Our target is a ribosomal protein L7/L12 C-terminal domain-containing protein from Bacillales.

Target sequence: MTLITVILQSEASSSLMILIKKHTGLGFSEIKSCINNKLPLMTANYVNNDEMQKMKNLVEELVVHNKEFEIFEQNGSYTEILPLKHFMNSFGMSKQIAEDRERIDDLLIPEDDES

Starting minibinder: SRIMKKAIKEVKGMGLPKPEFQKLKDNYTSLAKKVEGDPKLSKKRKREIIKIVAKLAKKRAKEFLN

Modelled complex:
Amino acid sequence: MTLITVILQSEASSSLMILIKKHTGLGFSEIKSCINNKLPLMTANYVNNDEMQKMKNLVEELVVHNKEFEIFEQNGSYTEILPLKHFMNSFGMSKQIAEDRERIDDLLIPEDDES
Amino acid sequence: SRIMKKAIKEVKGMGLPKPEFQKLKDNYTSLAKKVEGDPKLSKKRKREIIKIVAKLAKKRAKEFLN
């Protein structure tokens, strides 16, 4: 099971905590504790689209507001830093895979005379 | 198919993280199997489309790493 986690490297501020509450539903005391203790604000199962989309939404807001954070990929007993570029590219890859399947499905329709 | 197996071996050598490699492998192998099992397509047409599938798998791996 692959888990993706987000950990803030920014200081807790009221605007940051409001932002995080919006995306996580956590209470302000929990958010403050996570930020101060460098604990995961959000954990997503990699194969769960809803969880990953919620995490993407949080990450995009952190980027827009110039907040420092790290993303980690946990698989079994190991944890690795997941670069923001690769995290964002994983969504593009999933979209492209779906579009490629549609393209191939169109090729499976018997070829008619040209239009 | 040999074309698709070769492509997946090339993708494996590109150094993607394991979850992303597995996603590409599973999706494009499944797509190739769908093409191979289509009773309406000639053997030649199946090979042509599987070459496209193999190209797409490699392209998406390169884009992910870029």
């Amino acid at each position: 099971m692959t888990l993706i986690t987000v950990i803030l490297q920014s200081e807790a501020s009221s605007s940051l905590m409001i932002l995080i509450k919006k995306h996580t539903g956590l209470g302000f005391s929990e958010i403050k504790s996570c930020i101060n203790n460098k604990l995961p604000l959000m954990t997503a199962n990699y194969v769960n689209n809803d969880e990953m989309q919620k995490m993407k939404n949080l990450v995009e807001e952190l980027v827009v507001h110039n907040k420092e954070f790290e993303i980690f990929e946990q698989n079994g007993s190991y944890t690795e830093i997941l670069p923001l570029k690769h995290f964002m590219n994983s969504f593009g890859m999933s979209k492209q895979i779906a579009e490629d399947r549609e393209r191939i499905d169109d090729l499976l329709i018997p070829e008619d005379d040209e239009s | 198919s040999r074309i698709m197996k070769k492509a997946i071996k090339e993708v494996k050598g590109m150094g993607l993280p394991k979850p992303e490699f597995q996603k590409l492998k599973d999706n494009y192998t499944s797509l190739a199997k769908k093409v191979e099992g289509d009773p309406k397509l000639s053997k030649k047409r199946k090979r042509e489309i599987i070459k496209i599938v193999a190209k797409l798998a490699k392209k998406r791996a390169k884009e992910f790493l870029n």

Nothing here is measured; every structure and every effect on binding is a computed prediction.

## Mutant 1

We change serine 30 to aspartate and lysine 34 to arginine, both in binder helix 2, and the mutant ranks about level with the parent sequence. Asp30 gains a salt bridge to target Arg101. Arg34 still pairs with target Asp105 but leaves Leu108, so gain and loss may cancel. We keep only improvements, and the parent sequence stands.

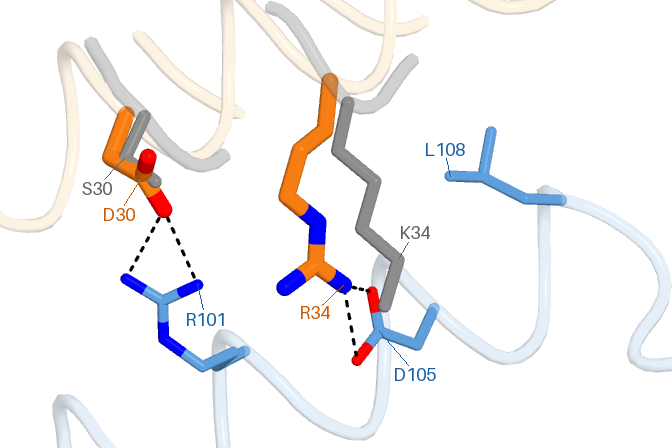
Serine 30 to aspartate and lysine 34 to arginine, with old side chains gray, new ones orange, and target Arg101, Asp105 and Leu108 blue. Each close-up shows one of several predicted models, with close polar atoms joined by dashes; a bond that most other predictions lack is treated as absent in the text.

## Mutant 2

Lysine 18 to serine and tyrosine 28 to arginine in helix 2, with phenylalanine 64 to glutamine in helix 3, score far below the parent sequence. No reliable complex emerges, so we can only suspect the lost rings: Tyr28 lay against target Ile97 and Asp100, and Phe64 against target His86, Asn89, Ser90 and Met93.

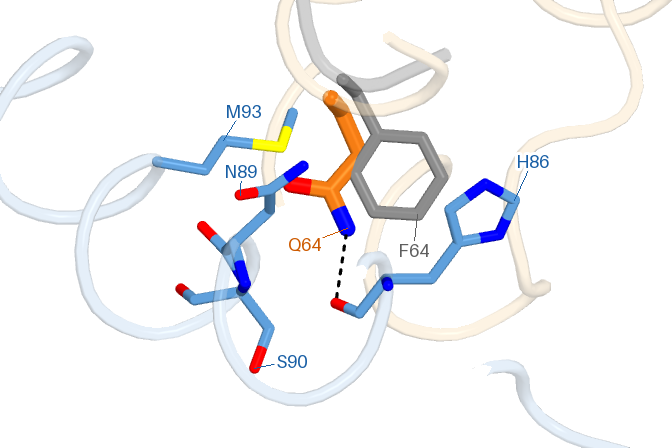
Phenylalanine 64 to glutamine, beside target His86, Asn89, Ser90 and Met93.

## Mutant 3

With asparagine 27 to lysine, lysine 34 to arginine and leucine 56 to glutamine, the design is predicted to bind worse. Lys27 keeps target Ile97, but Arg34 again leaves target Leu108, and polar Gln56, in helix 3, loses target Ile104. Thinner hydrophobic packing is a plausible cause.

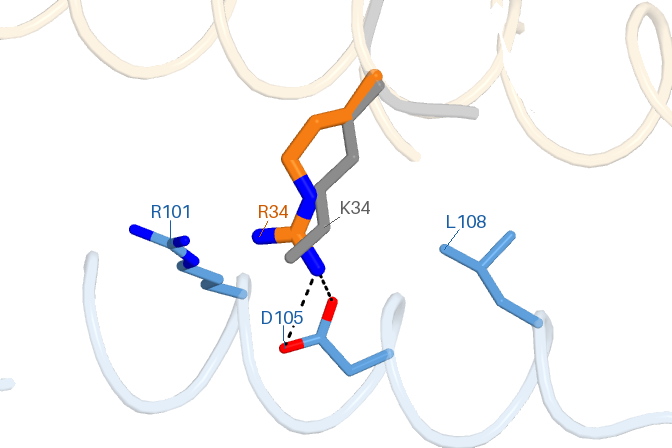
Lysine 34 to arginine, near target Arg101, Asp105 and Leu108.

## Mutant 4

Serine 30 to glutamate plus phenylalanine 64 to glutamine ranks worse. Glu30 forms a salt bridge with target Arg101, while Gln64 keeps target Asn89 and Met93 but loses His86, Ser90 and the backbone hydrogen bond to Asn89. The new charge pair apparently cannot repay the loss of a broad ring.

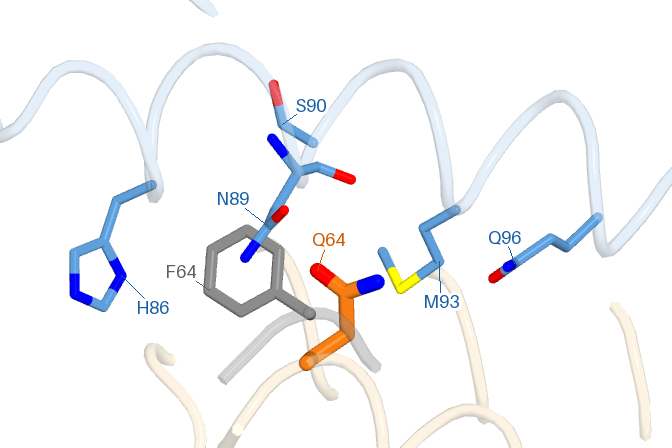
Phenylalanine 64 to glutamine, among target His86, Asn89, Ser90 and Met93.

## Mutant 5

Now take leucine 56 to tyrosine and phenylalanine 64 to proline: the mutant ranks far worse. Tyr56 adds target Arg103 to its neighbours, but Pro64 retains only target Met93. Proline lacks a backbone amide hydrogen, so it may also unsettle the end of helix 3.

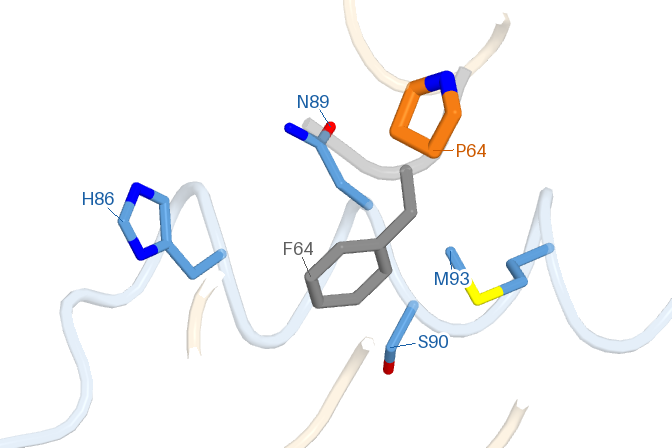
Phenylalanine 64 to proline, facing target His86, Asn89, Ser90 and Met93.

## Mutant 6

Leucine 24 to alanine and arginine 60 to methionine score below the parent sequence. Small Ala24, in helix 2, hardly reaches target Met93 and Ile97, which leucine covered. Met60 touches both from helix 3, but gives up arginine's hydrogen bond to target Gln96 and salt bridge to Asp100. Either mutation could be responsible.

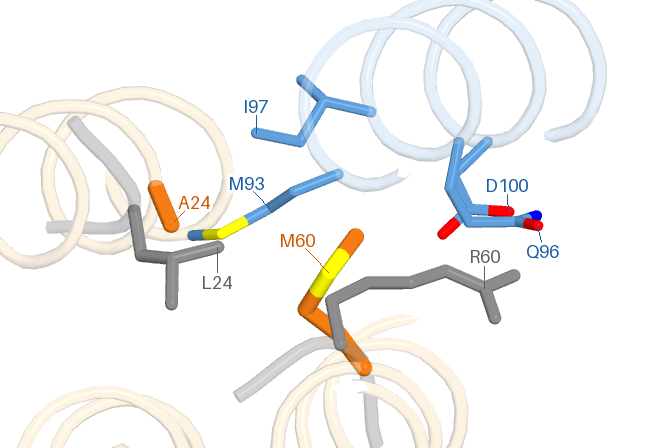
Leucine 24 to alanine and arginine 60 to methionine, with target Met93, Gln96, Ile97 and Asp100.

## Mutant 7

Next come lysine 34 to histidine, arginine 45 to glutamate and leucine 56 to isoleucine, and predicted binding is worse. His34 trades the salt bridge with target Asp105 for a hydrogen bond and leaves Leu108. In helix 3, Glu45 loses a glancing contact with target Leu107, and Ile56 loses target Ile104, suggesting that shape matters even among hydrophobic side chains.

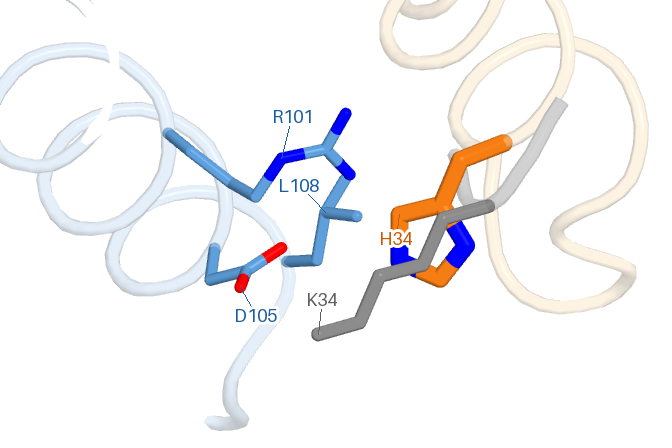
Lysine 34 to histidine, near target Arg101, Asp105 and Leu108.

## Mutant 8

Glutamate 20 to valine with arginine 60 to histidine ranks better. Val20, early in helix 2, loses target Tyr46 and keeps Met93, while removing a negative charge beside target Glu73. His60 exchanges arginine's polar bonds for packing across target Met93, Gln96 and Ile97, and binder Glu63 takes over the hydrogen bond to Gln96.

Less repulsion and more cover for this hydrophobic patch could both help, though we cannot separate them. Both mutations enter the parent sequence.

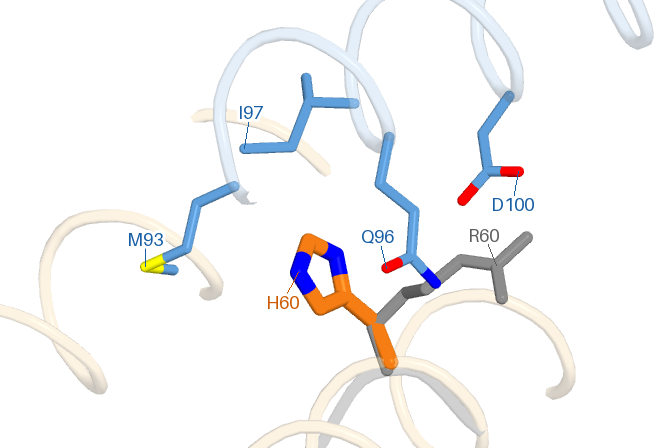
Arginine 60 to histidine, beside target Met93, Gln96, Ile97 and Asp100.

## Mutant 9

Tyrosine 28 to leucine, leucine 41 to phenylalanine and isoleucine 49 to valine score far below the new parent sequence. The complex is too uncertain to read. Still, leucine cannot supply tyrosine's hydrogen bond to target Asp100, valine offers less surface to target Ile104 and Leu107, and a ring in the binder's loop might crowd target Leu108.

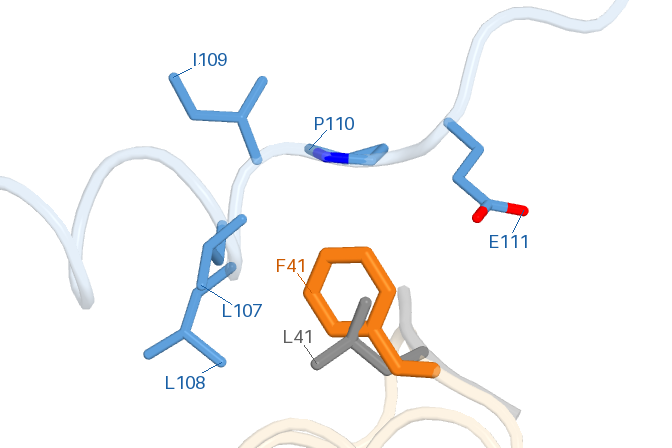
Leucine 41 to phenylalanine, near target Leu107, Leu108 and Pro110.

## Mutant 10

Combining lysine 23 to isoleucine, tyrosine 28 to histidine and valine 53 to isoleucine gives far worse predicted binding. Ile23 gains target Tyr46 but loses Ile97 and a hydrogen bond to Ser94. His28 still hydrogen-bonds to target Asp100 but lacks tyrosine's packing, hinting that the bond alone is insufficient. Ile53 stays on target Ile104, while binder Ile52 and Leu56 slip off it.

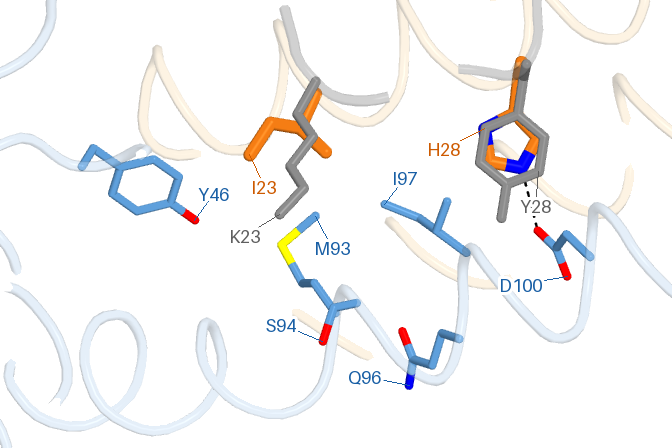
Lysine 23 to isoleucine and tyrosine 28 to histidine, with target Tyr46, Met93, Ser94, Ile97 and Asp100.

## Mutant 11

Leucine 31 to histidine, lysine 40 to arginine and serine 42 to histidine leave the ranking essentially unchanged. His31, in helix 2, keeps target Arg101 and loses Ile104, a loss that seems tolerable here. In the loop, Arg40 only grazes target Leu108, and His42 finds no lasting partner. We keep the parent sequence.

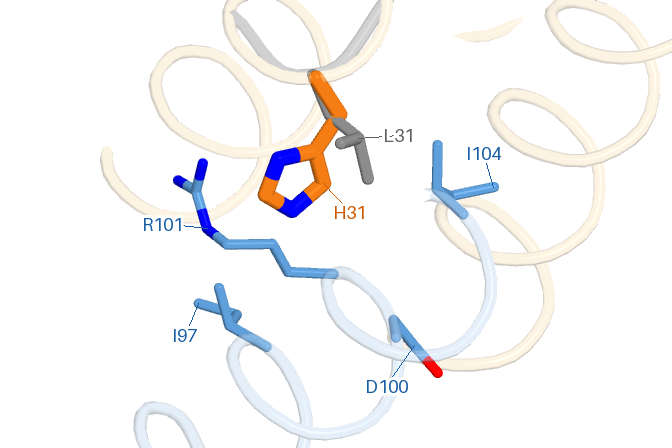
Leucine 31 to histidine, beside target Arg101 and Ile104.

## Mutant 12

Serine 30 to aspartate and asparagine 66 to aspartate score on a par with the parent sequence, and neither is kept. This time Asp30 makes no stable contact. At the binder's C-terminus, Asp66 preserves a backbone hydrogen bond to target Lys85, which probably depends little on the side chain.

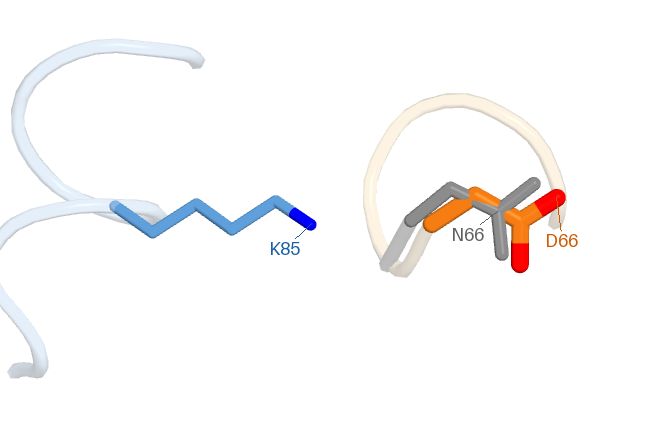
Asparagine 66 to aspartate, next to target Lys85.

## Mutant 13

Late in helix 3, glutamate 63 to arginine and leucine 65 to valine rank far worse. Arg63 keeps the hydrogen bond to target Gln96, and Val65, like leucine, merely brushes the target. Binder Pro17 does lose target His86, but the contacts hardly explain so large a drop.

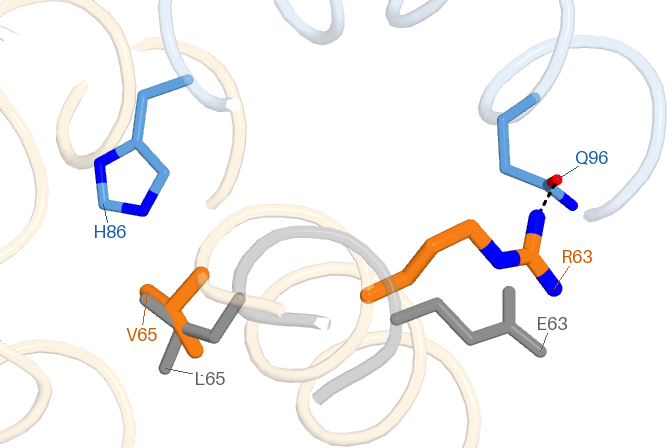
Glutamate 63 to arginine and leucine 65 to valine, with target His86 and Gln96.

## Mutant 14

Given asparagine 27 to leucine and leucine 65 to tyrosine, the design is predicted to bind far worse. Asn27 rested on target Ile97, and Leu65 skimmed target Lys85 and His86. Without a trustworthy placement for the mutant, the cause stays open.

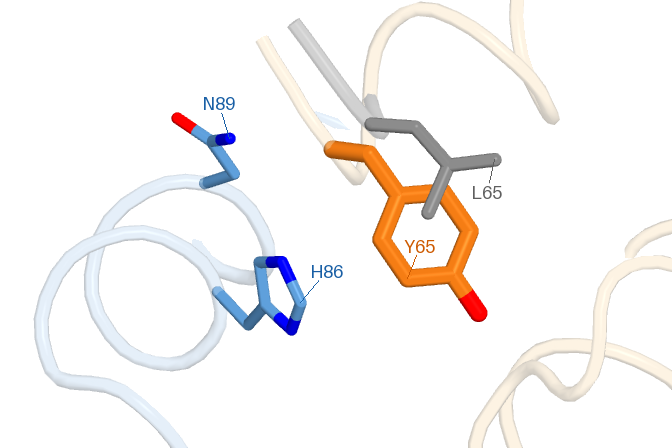
Leucine 65 to tyrosine, near target His86 and Asn89.

## Mutant 15

Proline 19 to phenylalanine, lysine 23 to histidine and lysine 40 to arginine score above the parent sequence. Near the start of helix 2, proline touched target Thr2, Tyr46 and Glu73. Phe19 spreads over target Ile4, Tyr46, Glu73, Leu82 and Ser90, adding a backbone hydrogen bond to Glu73, and binder Lys18 gains a salt bridge to target Glu80.

Meanwhile, His23 keeps only target Met93, Arg40 just grazes target Leu108, and binder Glu63 loses its hydrogen bond. A ring filling this partly hydrophobic patch is thus the likeliest explanation, though no mutant isolates it. All three mutations join the parent sequence.

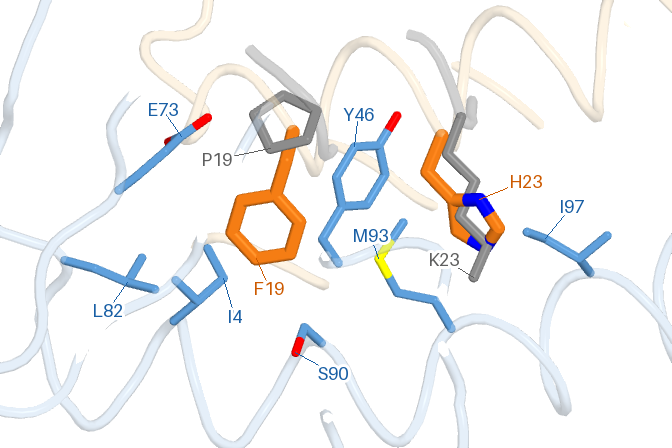
Proline 19 to phenylalanine and lysine 23 to histidine, among target Ile4, Tyr46, Glu73, Leu82, Ser90 and Met93.

## Mutant 16

With proline 17 to serine, arginine 40 to glutamate and phenylalanine 64 to asparagine, the mutant ranks far worse. In the loops, Ser17 keeps target His86 but loses Leu82, and Glu40 stays peripheral. Asn64 touches only target Met93. Lost packing probably outweighs the new hydrogen bonds from binder His23 and His60.

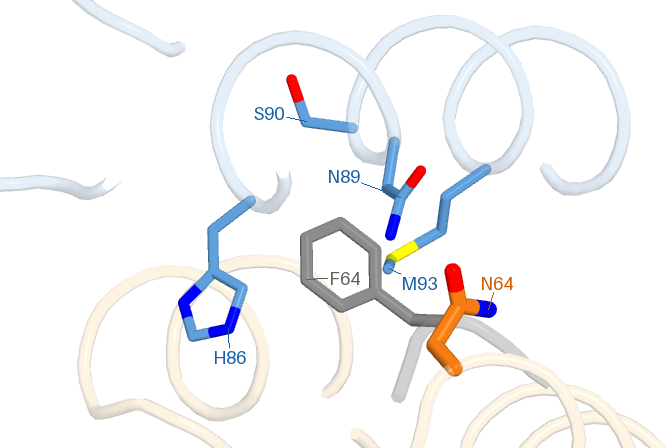
Phenylalanine 64 to asparagine, facing target His86, Asn89, Ser90 and Met93.

## What the predictions favor

Mutant 15 is our best design and ranks far better than the start. It carries Phe19, Val20, His23, Arg40 and His60, and its interface is confidently predicted.

Final sequence: SRIMKKAIKEVKGMGLPKFVFQHLKDNYTSLAKKVEGDPRLSKKRKREIIKIVAKLAKKHAKEFLN

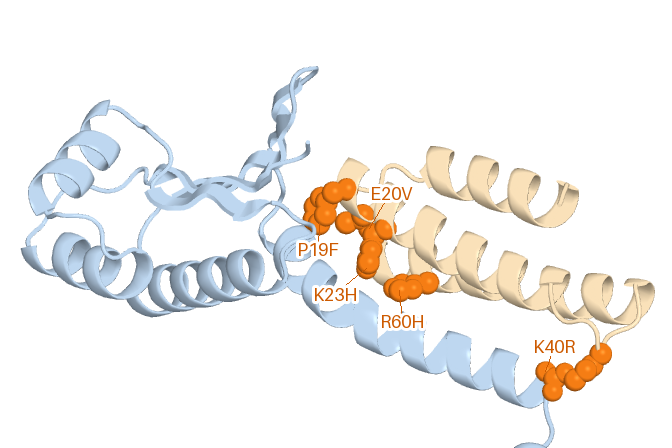
The whole final complex, with the target pale blue, the binder pale orange, and side chains that differ from the start as orange spheres.

The predictions favor broad packing along the target's helical face. That means aromatic binder residues at three sites: Phe19 by target Tyr46 and Leu82, Phe64 between target His86 and Met93, and Tyr28 on target Ile97 with a hydrogen bond to Asp100. Binder Val20, Leu24 and His60 surround target Met93 with largely uncharged side chains, while aliphatic residues at binder positions 35, 49, 53 and 56 cover target Ile104, Leu107 and Leu108.

They argue against smaller polar residues or proline at binder position 64, against replacing Tyr28 or Leu56, and perhaps against negative charge near target Glu73. An added salt bridge to target Arg101 brings no evident gain. Since every mutant combines mutations, each of these preferences remains an inference.